Editing an antibody against a DUF1937 domain-containing protein

An arginine on a short strand, flanked by an isoleucine and a histidine, marked this site on a DUF1937 domain-containing protein from metagenomes. Beside it lay a glutamate-rich helix and a small loop. The binder was an antibody Fv, numbered here sequentially along each chain. All structures and binding outcomes were computational estimates, and none was measured.

Target sequence: MLYWITYYTKKGLKMKIKFRDGLWYFAHPYTCKDEDGNYILGGEEANFRLCCYRAAQLIERGFVIYAPIAHTHPIHLSYPQFVGQSVHDMWYELDNAFIQSAGFTGIILAPLWETSKGCIAEKEMFEGLGREIRHFDYVLNLAQEKWND

Starting antibody: VH: EVQLQESGPSLVKPSQTLSLTCSVTGDSITRKLWSWIRKFPGNKLEYMGYINILGETNYHPSLKSRISITRDTSKNQHYLQLSSVTTEDTATYYCANNLLYYWGEGTLVTVSA VL: DIVLTQSPATLSVTPGDSVSLSCRASQSIDKNLHWYQQKSHESPRLLIKYASLLQSGIPSRFSGSGSGTDFTLSINSVETEDFGMYFCQQSFKNLYTFGGGTKLEIK

A model of the two together, with the target as the first chain:
Amino acid sequence: MLYWITYYTKKGLKMKIKFRDGLWYFAHPYTCKDEDGNYILGGEEANFRLCCYRAAQLIERGFVIYAPIAHTHPIHLSYPQFVGQSVHDMWYELDNAFIQSAGFTGIILAPLWETSKGCIAEKEMFEGLGREIRHFDYVLNLAQEKWND
Amino acid sequence: EVQLQESGPSLVKPSQTLSLTCSVTGDSITRKLWSWIRKFPGNKLEYMGYINILGETNYHPSLKSRISITRDTSKNQHYLQLSSVTTEDTATYYCANNLLYYWGEGTLVTVSA
Amino acid sequence: DIVLTQSPATLSVTPGDSVSLSCRASQSIDKNLHWYQQKSHESPRLLIKYASLLQSGIPSRFSGSGSGTDFTLSINSVETEDFGMYFCQQSFKNLYTFGGGTKLEIK
């Protein structure tokens, strides 16, 4: 049974969240490459941080979300043995296992998802499951319930 | 290039079961969701249901008691069965993939005594 | 059920005209609205996906806009091969629904 959850901001503002039904997969771009196919230094860390910030915004709106980048990026950085293309294939297979097994209601697509091979592949997987497709900007613009205690 | 082709009888008698095959070339049916759609006289389109990449099905509530969508991955085919048909089931039947990106050519099925 | 209402039902134009076709959803559907063309004796052809994304191989005179409940398909400078039926379809719920269609015909 879901109920309103209360938390306090750093400034002491009281906030309330009512979690929505359903579990959502948050697909966010991760790798950054220039026109020559070279990785842009620091691009993955920047996308990780932006993904986490956006995930927090979704949580504040009551979405129960799984953000694969927020899950896998810290694990990847904490284990020096994870190098090379086969590690990327491993993360892809891990994410696919979550998508197929966890009973996600659907996918929320971050801005610029259409430029990301990973996001496109994840969207196609959710389409193949017949699940719901949502866009981050739409979800953020939904009316919010706010509580003042 | 993905191609879809419907096949089956063009005439079915009332109370019988309508059975159609969708043959797919250019892609594996386990990589996509496969849908059946019908177009009634008068240009009304109705989404009938799907079979997803896991083999799970979902059907329009109005058809739930009469419809079955199945697949044979070794033949790269999926199938529609609609039981207890009436003249109101006369339509052109299409198969399509995923978000209906690619449609088959369609097959007219007439239900008539 | 999400009802899609297309207007007008029939649109008579001369080649070279620019036109807009409307699709209105009975509830907000994000950008999960897709446009199809169906010519006589042919199967539907996808034109626009997710409200505004042009499908590969579709001429750039076609464009789509909108989000939420109100969506528009625009054809800039209609060509003779463009006449036929146009349908919208929603994928916001996984049991899709279609609009009643707009017939684009020569004046």
């Amino acid at each position: 049974m879901l109920y309103w959850i209360t938390y306090y901001t750093k400034k002491g503002l009281k906030m309330k969240i009512k979690f929505r039904d359903g579990l959502w997969y948050f697909a966010h771009p991760y790798t950054c490459k220039d026109e020559d196919g070279n990785y842009i230094l620091g691009g993955e860390e920047a996308n990780f941080r932006l993904c986490c910030y956006r995930a927090a915004q979704l949580i504040e709106r009551g979405f129960v979300i799984y953000a694969p980048i927020a899950h896998t990026h810290p694990i990847h950085l904490s284990y020096p043995q994870f190098v090379g293309q086969s590690v990327h294939d491993m993360w892809y297979e891990l994410d696919n296992a979550f998508i197929q097994s966890a009973g996600f209601t659907g996918i929320i697509l971050a801005p610029l998802w259409e430029t990301s091979k990973g996001c496109i592949a994840e969207k196609e997987m959710f389409e193949g499951l017949g699940r719901e497709i949502r866009h981050f900007d739409y979800v953020l613009n939904l009316a919010q319930e706010k509580w003042n205690d | 290039e993905v191609q879809l082709q419907e096949s089956g009888p063009s005439l079915v008698k009332p109370s019988q079961t309508l059975s159609l095959t969708c043959s797919v070339t250019g892609d594996s049916i386990t990589r996509k969701l496969w849908s059946w759609i019908r177009k009634f006289p008068g240009n009304k389109l109705e989404y009938m249901g799907y079979i997803n990449i896991l083999g799970e099905t979902n059907y329009h509530p109005s058809l739930k008691s009469r419809i079955s969508i199945t697949r044979d991955t070794s033949k790269n085919q999926h199938y529609l069965q609609l039981s207890s048909v009436t003249t109101e089931d006369t339509a052109t039947y299409y198969c399509a993939n995923n978000l209906l990106y690619y449609w088959g050519e369609g097959t007219l099925v007439t239900v008539s005594a | 059920d999400i009802v899609l209402t297309q207007s007008p039902a029939t649109l008579s134009v001369t080649p070279g005209d620019s036109v807009s076709l409307s699709c209105r959803a009975s509830q907000s559907i994000d950008k999960n609205l897709h446009w199809y063309q169906q010519k006589s004796h042919e199967s539907p052809r996808l034109l626009i996906k997710y409200a505004s994304l042009l499908q590969s191989g579709i001429p750039s005179r076609f464009s789509g806009s909108g989000s939420g409940t109100d969506f528009t398909l625009s054809i800039n400078s209609v060509e003779t091969e463009d006449f036929g039926m146009y349908f919208c379809q929603q994928s916001f719920k996984n049991l899709y629904t279609f609009g009643g269609g707009t017939k684009l015909e020569i004046k």

Initially, the heavy-chain CDR-H2 loop covered target G128 to R131, while light-chain loops lay along target I133 to H135 and reached Y138. Each trial edited the parent sequence, meaning the best design so far. Below, antibody residues carry a chain label, and their contact partners belong to the target.

Trial 1. Heavy-chain L54F with light-chain D30R was predicted to be very harmful. In the parent sequence, heavy-chain L54 rested against L129, and light-chain D30, in CDR-L1, hydrogen-bonded to the backbone and side chain of H135. The variant could not be placed reliably. A positive charge near target R134 may have been repelled, although the bulkier phenylalanine could also have contributed. Neither edit was kept.

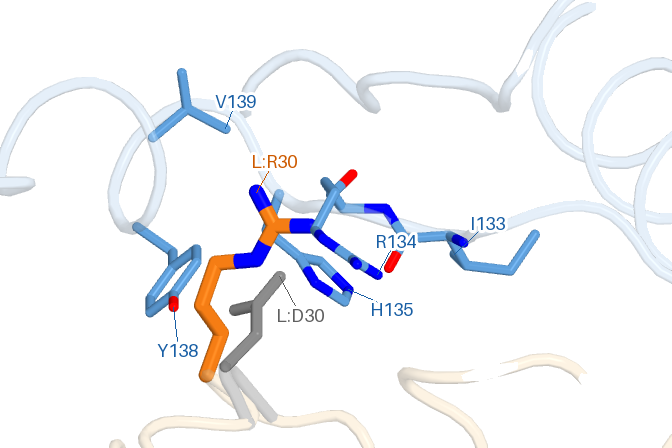
Light-chain D30R is overlaid on the parent pose near target R134, H135 and Y138, with the old side chain gray, the new one orange and target residues blue. Dashes in these pictures mark polar contacts in a single prediction; a bond that most other predictions lack is treated as absent in the text.

Trial 2. With heavy-chain I53F and light-chain S28D, the modelled interaction got stronger. The CDR-H2 phenylalanine gave up isoleucine's backbone hydrogen bond to G128, but extended its packing beyond G128 and L129 to Q100 and M125. In CDR-L1, serine had only grazed Y138, whereas aspartate hydrogen-bonded and packed against it. Light-chain D30 also gained a salt bridge to R134. Broader nonpolar coverage and better polar pairing may both have helped, and both edits entered the parent sequence.

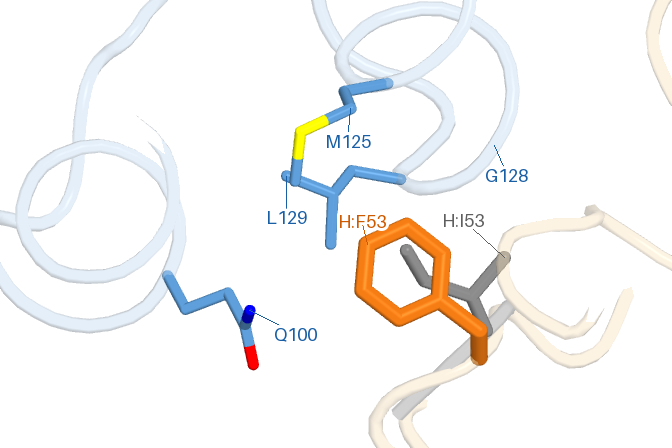
Heavy-chain I53F is shown with target Q100, M125, G128 and L129.

Trial 3. Light-chain Y50F and N94Q were disfavored by the calculation. Removing the CDR-L2 tyrosine's hydroxyl eliminated its hydrogen bond to E127, though the ring still lay against K123 and I133. The CDR-L3 glutamine reached G130, where asparagine had no stable contact. Leaving a carboxylate beside a ring that could no longer donate a hydrogen bond was a possible cost. The parent sequence stayed.

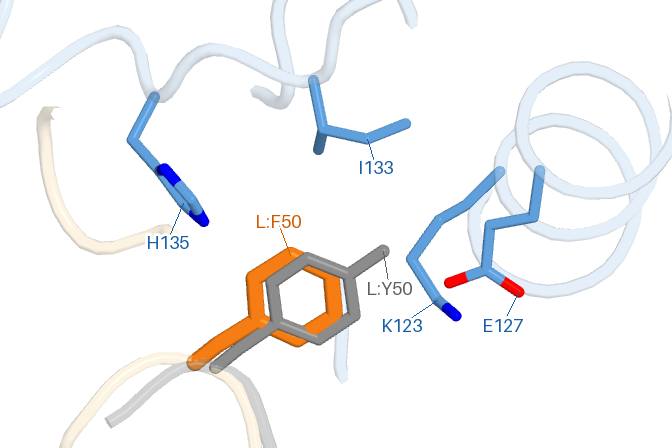
Light-chain Y50F is shown with target K123, E127, I133 and H135.

Trial 4. The modelled interface deteriorated with heavy-chain Y50E and L54R plus light-chain F92L. The glutamate lost tyrosine's packing and hydrogen bond at G130, while the arginine traded packing on L129 for a hydrogen bond to Q100. The CDR-L3 leucine still touched R134 and added a backbone hydrogen bond to I133. These new bonds apparently did not compensate for putting charges where CDR-H2 had covered uncharged surface. All three edits were dropped.

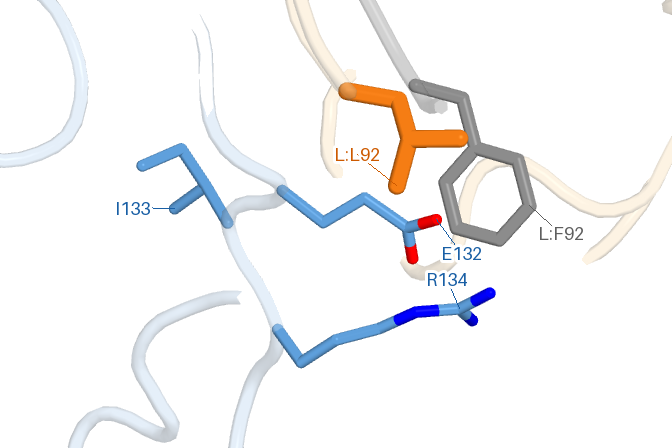
Light-chain F92L is shown beside target E132, I133 and R134.

Trial 5. Heavy-chain L33F together with light-chain Y50F was predicted to diminish binding sharply. The CDR-H1 leucine had packed against E127, G128 and G130, and the tyrosine had hydrogen-bonded to E127. Both edits therefore altered the surroundings of the same glutamate, but no dependable pose emerged to show which mattered. The pair was discarded.

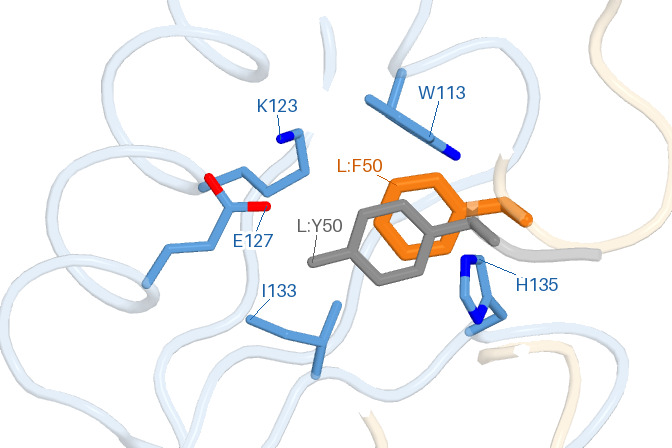
Light-chain Y50F is shown among target W113, K123, E127, I133 and H135.

Trial 6. After heavy-chain Y101Q and light-chain D30V, the modelled interaction got much weaker. The CDR-H3 tyrosine had hydrogen-bonded to K123 and E127, and the aspartate had engaged R134 and H135. The new arrangement was uncertain, but valine's side chain can form neither a salt bridge nor a hydrogen bond, and glutamine may not have matched tyrosine's reach. Neither edit was retained.

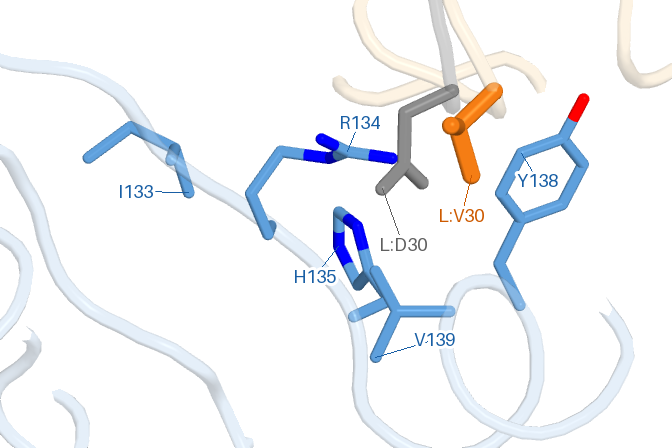
Light-chain D30V is overlaid on the parent pose beside target R134, H135 and Y138.

Trial 7. Heavy-chain F53W with light-chain Y50N was predicted to be harmless, with no clear gain. Tryptophan kept the packing on M125, G128 and L129, exchanging Q100 for E124. Asparagine lost tyrosine's contacts with K123, E127 and I133 and merely brushed W113, while light-chain D28 gained a salt bridge to R134. The tyrosine's bond to E127 thus seemed dispensable, at least with these compensating changes. The parent sequence was unchanged.

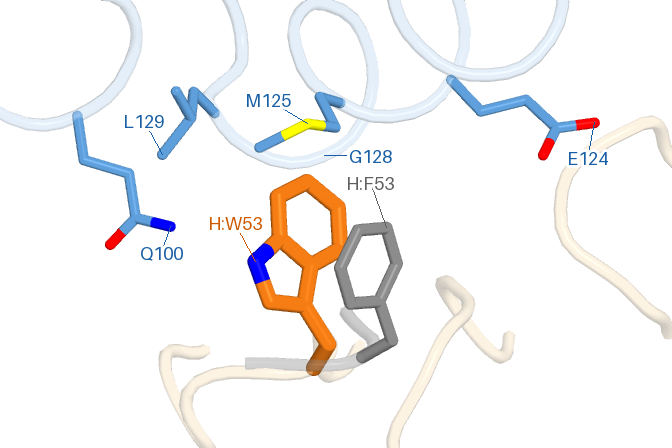
Heavy-chain F53W is shown near target E124, M125, G128 and L129, with the old binder overlaid on the new pose.

Trial 8. Heavy-chain L99G with light-chain K31S and N94Q was favored by the calculation. The CDR-H3 glycine gave up leucine's packing on E127, the CDR-L1 serine barely reached H135 where lysine had packed, and the glutamine only skimmed E127 and G130. The gains lay elsewhere: heavy-chain N98 hydrogen-bonded to E127, heavy-chain N52 switched its bond from the backbone of L129 to that of G128, and light-chain D28 paired with R134. Smaller side chains perhaps let the loops settle differently. All three edits joined the parent sequence.

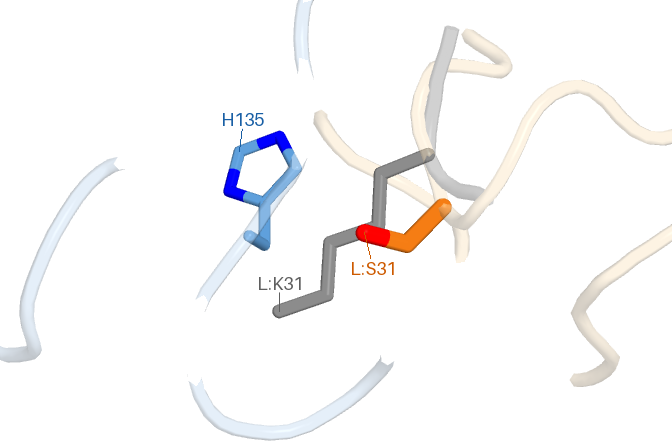
Light-chain K31S is shown next to target H135.

Trial 9. The modelled interface deteriorated greatly with light-chain N32G and K93F. The CDR-L1 asparagine had hydrogen-bonded to H135 and the backbone of I133, and glycine made no lasting contact. In CDR-L3, phenylalanine touched the target only lightly, as lysine had. The antibody shifted, and the salt bridge from light-chain D28 to R134 disappeared. The asparagine may have been holding the strand in register. These edits were left behind.

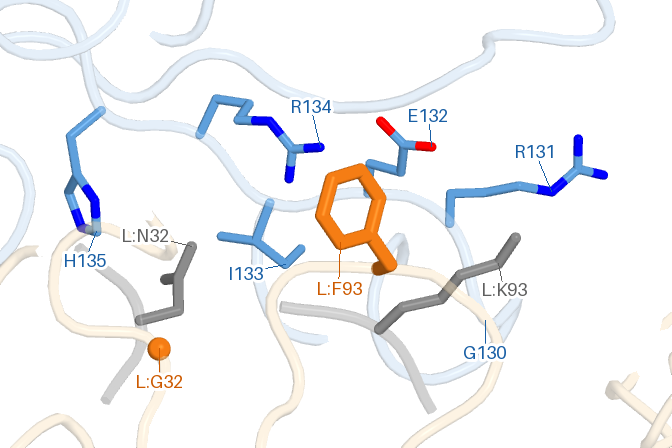
Light-chain N32G and K93F are shown along target G130 to H135.

Trial 10. Light-chain D30A and F92L were strongly disfavored by the calculation. Aspartate and phenylalanine had both contacted R134, one through a salt bridge and the other by packing, with the ring also covering E132 and I133. The variant had no trustworthy pose. Removing the charge and the ring together plausibly left the arginine poorly partnered. The parent sequence stood.

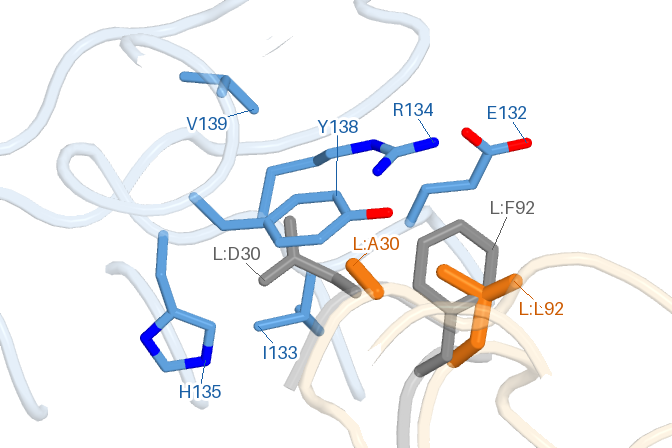
Light-chain D30A and F92L are overlaid on the parent pose near target E132, I133, R134 and H135.

Trial 11. Heavy-chain L33F with W34S was predicted to boost binding. By this stage the leucine scarcely touched E127 and G128, and phenylalanine packed against both. Neither tryptophan nor serine at the neighbouring CDR-H1 position made steady target contact, so any effect there was probably indirect. Heavy-chain F53 regained Q100, although heavy-chain N98 lost its bond to E127. Set beside trial 5, this suggested that the value of heavy-chain L33F depended on the surrounding sequence. Both edits were carried forward.

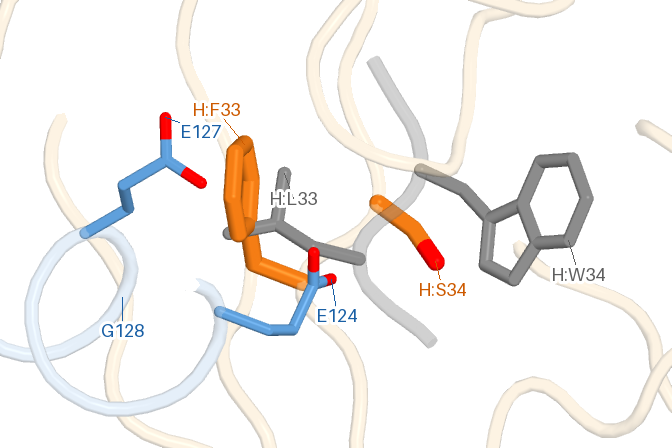
Heavy-chain L33F and W34S are shown with target E124, E127 and G128.

Trial 12. Reverting to starting residues through heavy-chain F33L and F53I and light-chain D28S made the modelled interaction far weaker. Leucine lost the contact with E127, and isoleucine left Q100 and M125 while recovering its backbone bond to G128. Serine still hydrogen-bonded to Y138 but could not form a salt bridge with R134. The pose moved, costing heavy-chain R31 its bonds to Y92 and E93, and heavy-chain K32 its contact with E124. The replaced residues may have supported those CDR-H1 contacts indirectly, and they remained in the parent sequence.

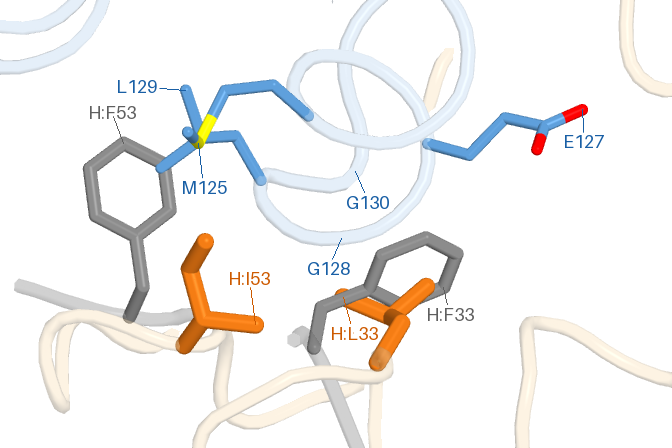
Heavy-chain F53I and F33L are shown near target M125, E127, G128 and L129, with the old binder overlaid on the new pose.

Trial 13. Heavy-chain F33H and light-chain N32R were predicted to be highly harmful, and no convincing complex was obtained. Histidine put a more polar ring where phenylalanine had covered E127 and G128. Arginine was probably too long to reproduce asparagine's bonds to I133 and H135, and it added positive charge near R134. Neither edit was adopted.

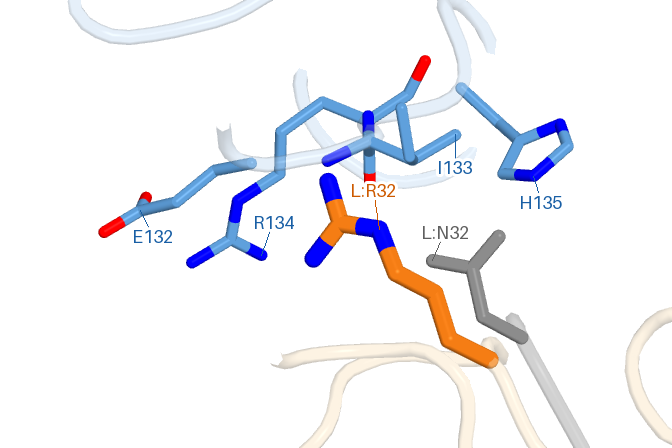
Light-chain N32R is overlaid on the parent pose beside target I133, R134 and H135.

Trial 14. With light-chain N32H, Y50F and F92M, the modelled interface deteriorated severely. Asparagine had bonded to I133 and H135, tyrosine now lay against W113 and H135, and phenylalanine had covered E132 to R134. Without a reliable pose the cause stayed unclear, though histidine's different shape and methionine's flexibility could each have loosened the fit along the strand. The parent sequence was retained.

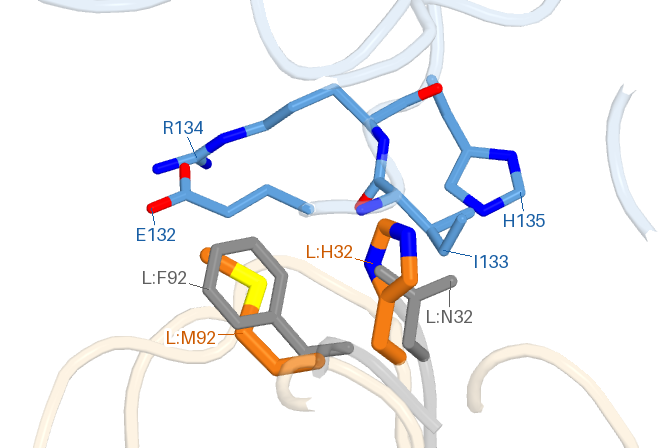
Light-chain F92M and N32H are overlaid on the parent pose along target E132 to H135.

Trial 15. The calculation disfavored heavy-chain R31K and F53L combined with light-chain L53F. Lysine only grazed E124, losing arginine's hydrogen bond to Y92 and salt bridge to E93, so positive charge alone seemed insufficient there. The heavy-chain leucine touched E124 and M125 but missed Q100 and L129. In CDR-L2, phenylalanine lost even leucine's faint contact with E114. None of the edits was kept.

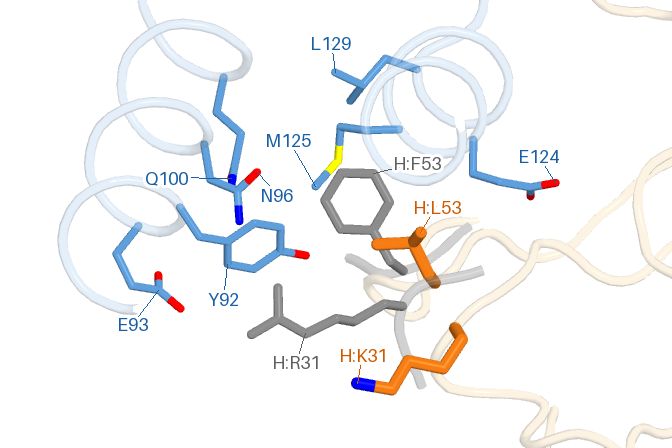
Heavy-chain F53L and R31K are shown with target Y92, E93, Q100, E124, M125 and L129.

Trial 16. Heavy-chain K32N and F53L with light-chain D30Y were predicted to diminish binding greatly. Lysine had rested against E124, phenylalanine had spanned Q100, M125 and L129, and aspartate had paired with R134. The variant's placement was uncertain. Two charges that complemented the target were gone and the packing residue was smaller, any of which might have contributed. The parent sequence again stayed.

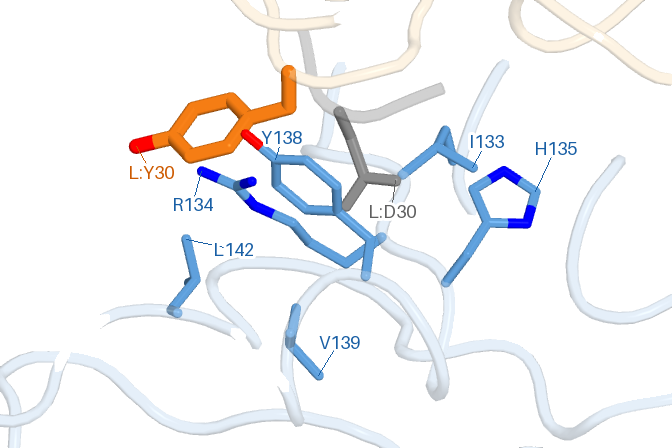
Light-chain D30Y is overlaid on the parent pose near target R134, H135 and Y138.

Trial 17. The modelled interaction became much weaker with heavy-chain F33L, F53I and G99P. Leucine touched only G128, isoleucine retreated to G128 and L129, and proline lost glycine's slight contact with E124. As in trial 12, the antibody shifted and CDR-H1 let go of Y92, E93 and E124. Because light-chain D28 was preserved this time, loss of the two phenylalanines was the likely common cause, although proline could also have distorted CDR-H3. The edits were discarded.

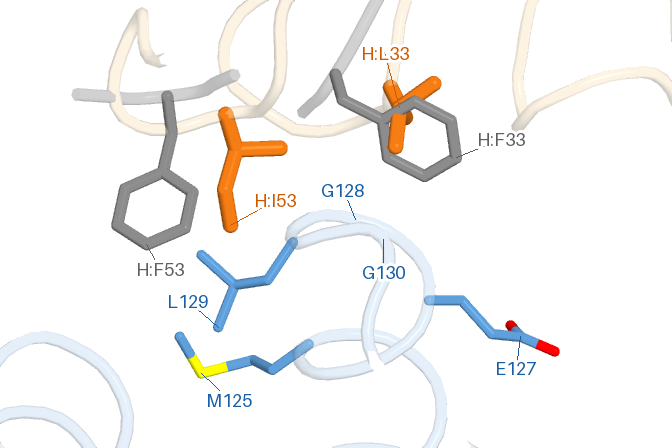
Heavy-chain F53I and F33L are shown beside target M125, E127, G128 and L129, with the old binder overlaid on the new pose.

The best design came from trial 11, with a confidently modelled interface and predicted binding far stronger than at the start. It carried heavy-chain L33F, W34S, I53F and L99G, and light-chain S28D, K31S and N94Q.

Final antibody: VH: EVQLQESGPSLVKPSQTLSLTCSVTGDSITRKFSSWIRKFPGNKLEYMGYINFLGETNYHPSLKSRISITRDTSKNQHYLQLSSVTTEDTATYYCANNGLYYWGEGTLVTVSA VL: DIVLTQSPATLSVTPGDSVSLSCRASQDIDSNLHWYQQKSHESPRLLIKYASLLQSGIPSRFSGSGSGTDFTLSINSVETEDFGMYFCQQSFKQLYTFGGGTKLEIK

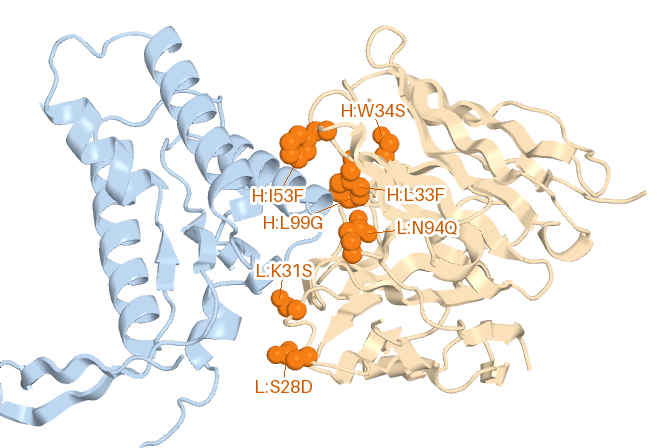
The whole final complex is shown with the target pale blue, the binder pale orange and side chains that differ from the start as orange spheres.

Along the target's strand, the predictions favored acidic side chains at light-chain D28 and D30, facing R134 and Y138. They also favored a compact amide at light-chain N32, bonding to I133 and H135, and an aromatic ring at light-chain F92, covering E132 to R134. Over the helices, they favored heavy-chain F33 against E127 and G128, a large aromatic like heavy-chain F53 against M125 and L129, and heavy-chain R31 reaching Y92 and E93. Heavy-chain Y50 and N52 supplied hydrogen bonds to the backbone of G128.

Every trial that replaced light-chain D30 or N32 was strongly disfavored, making those the clearest edits to avoid. The calculations also argued against trading the heavy-chain phenylalanines for aliphatic residues, or placing charges at heavy-chain positions 50 and 54. Since edits always came in groups, these preferences remained inferences about combinations.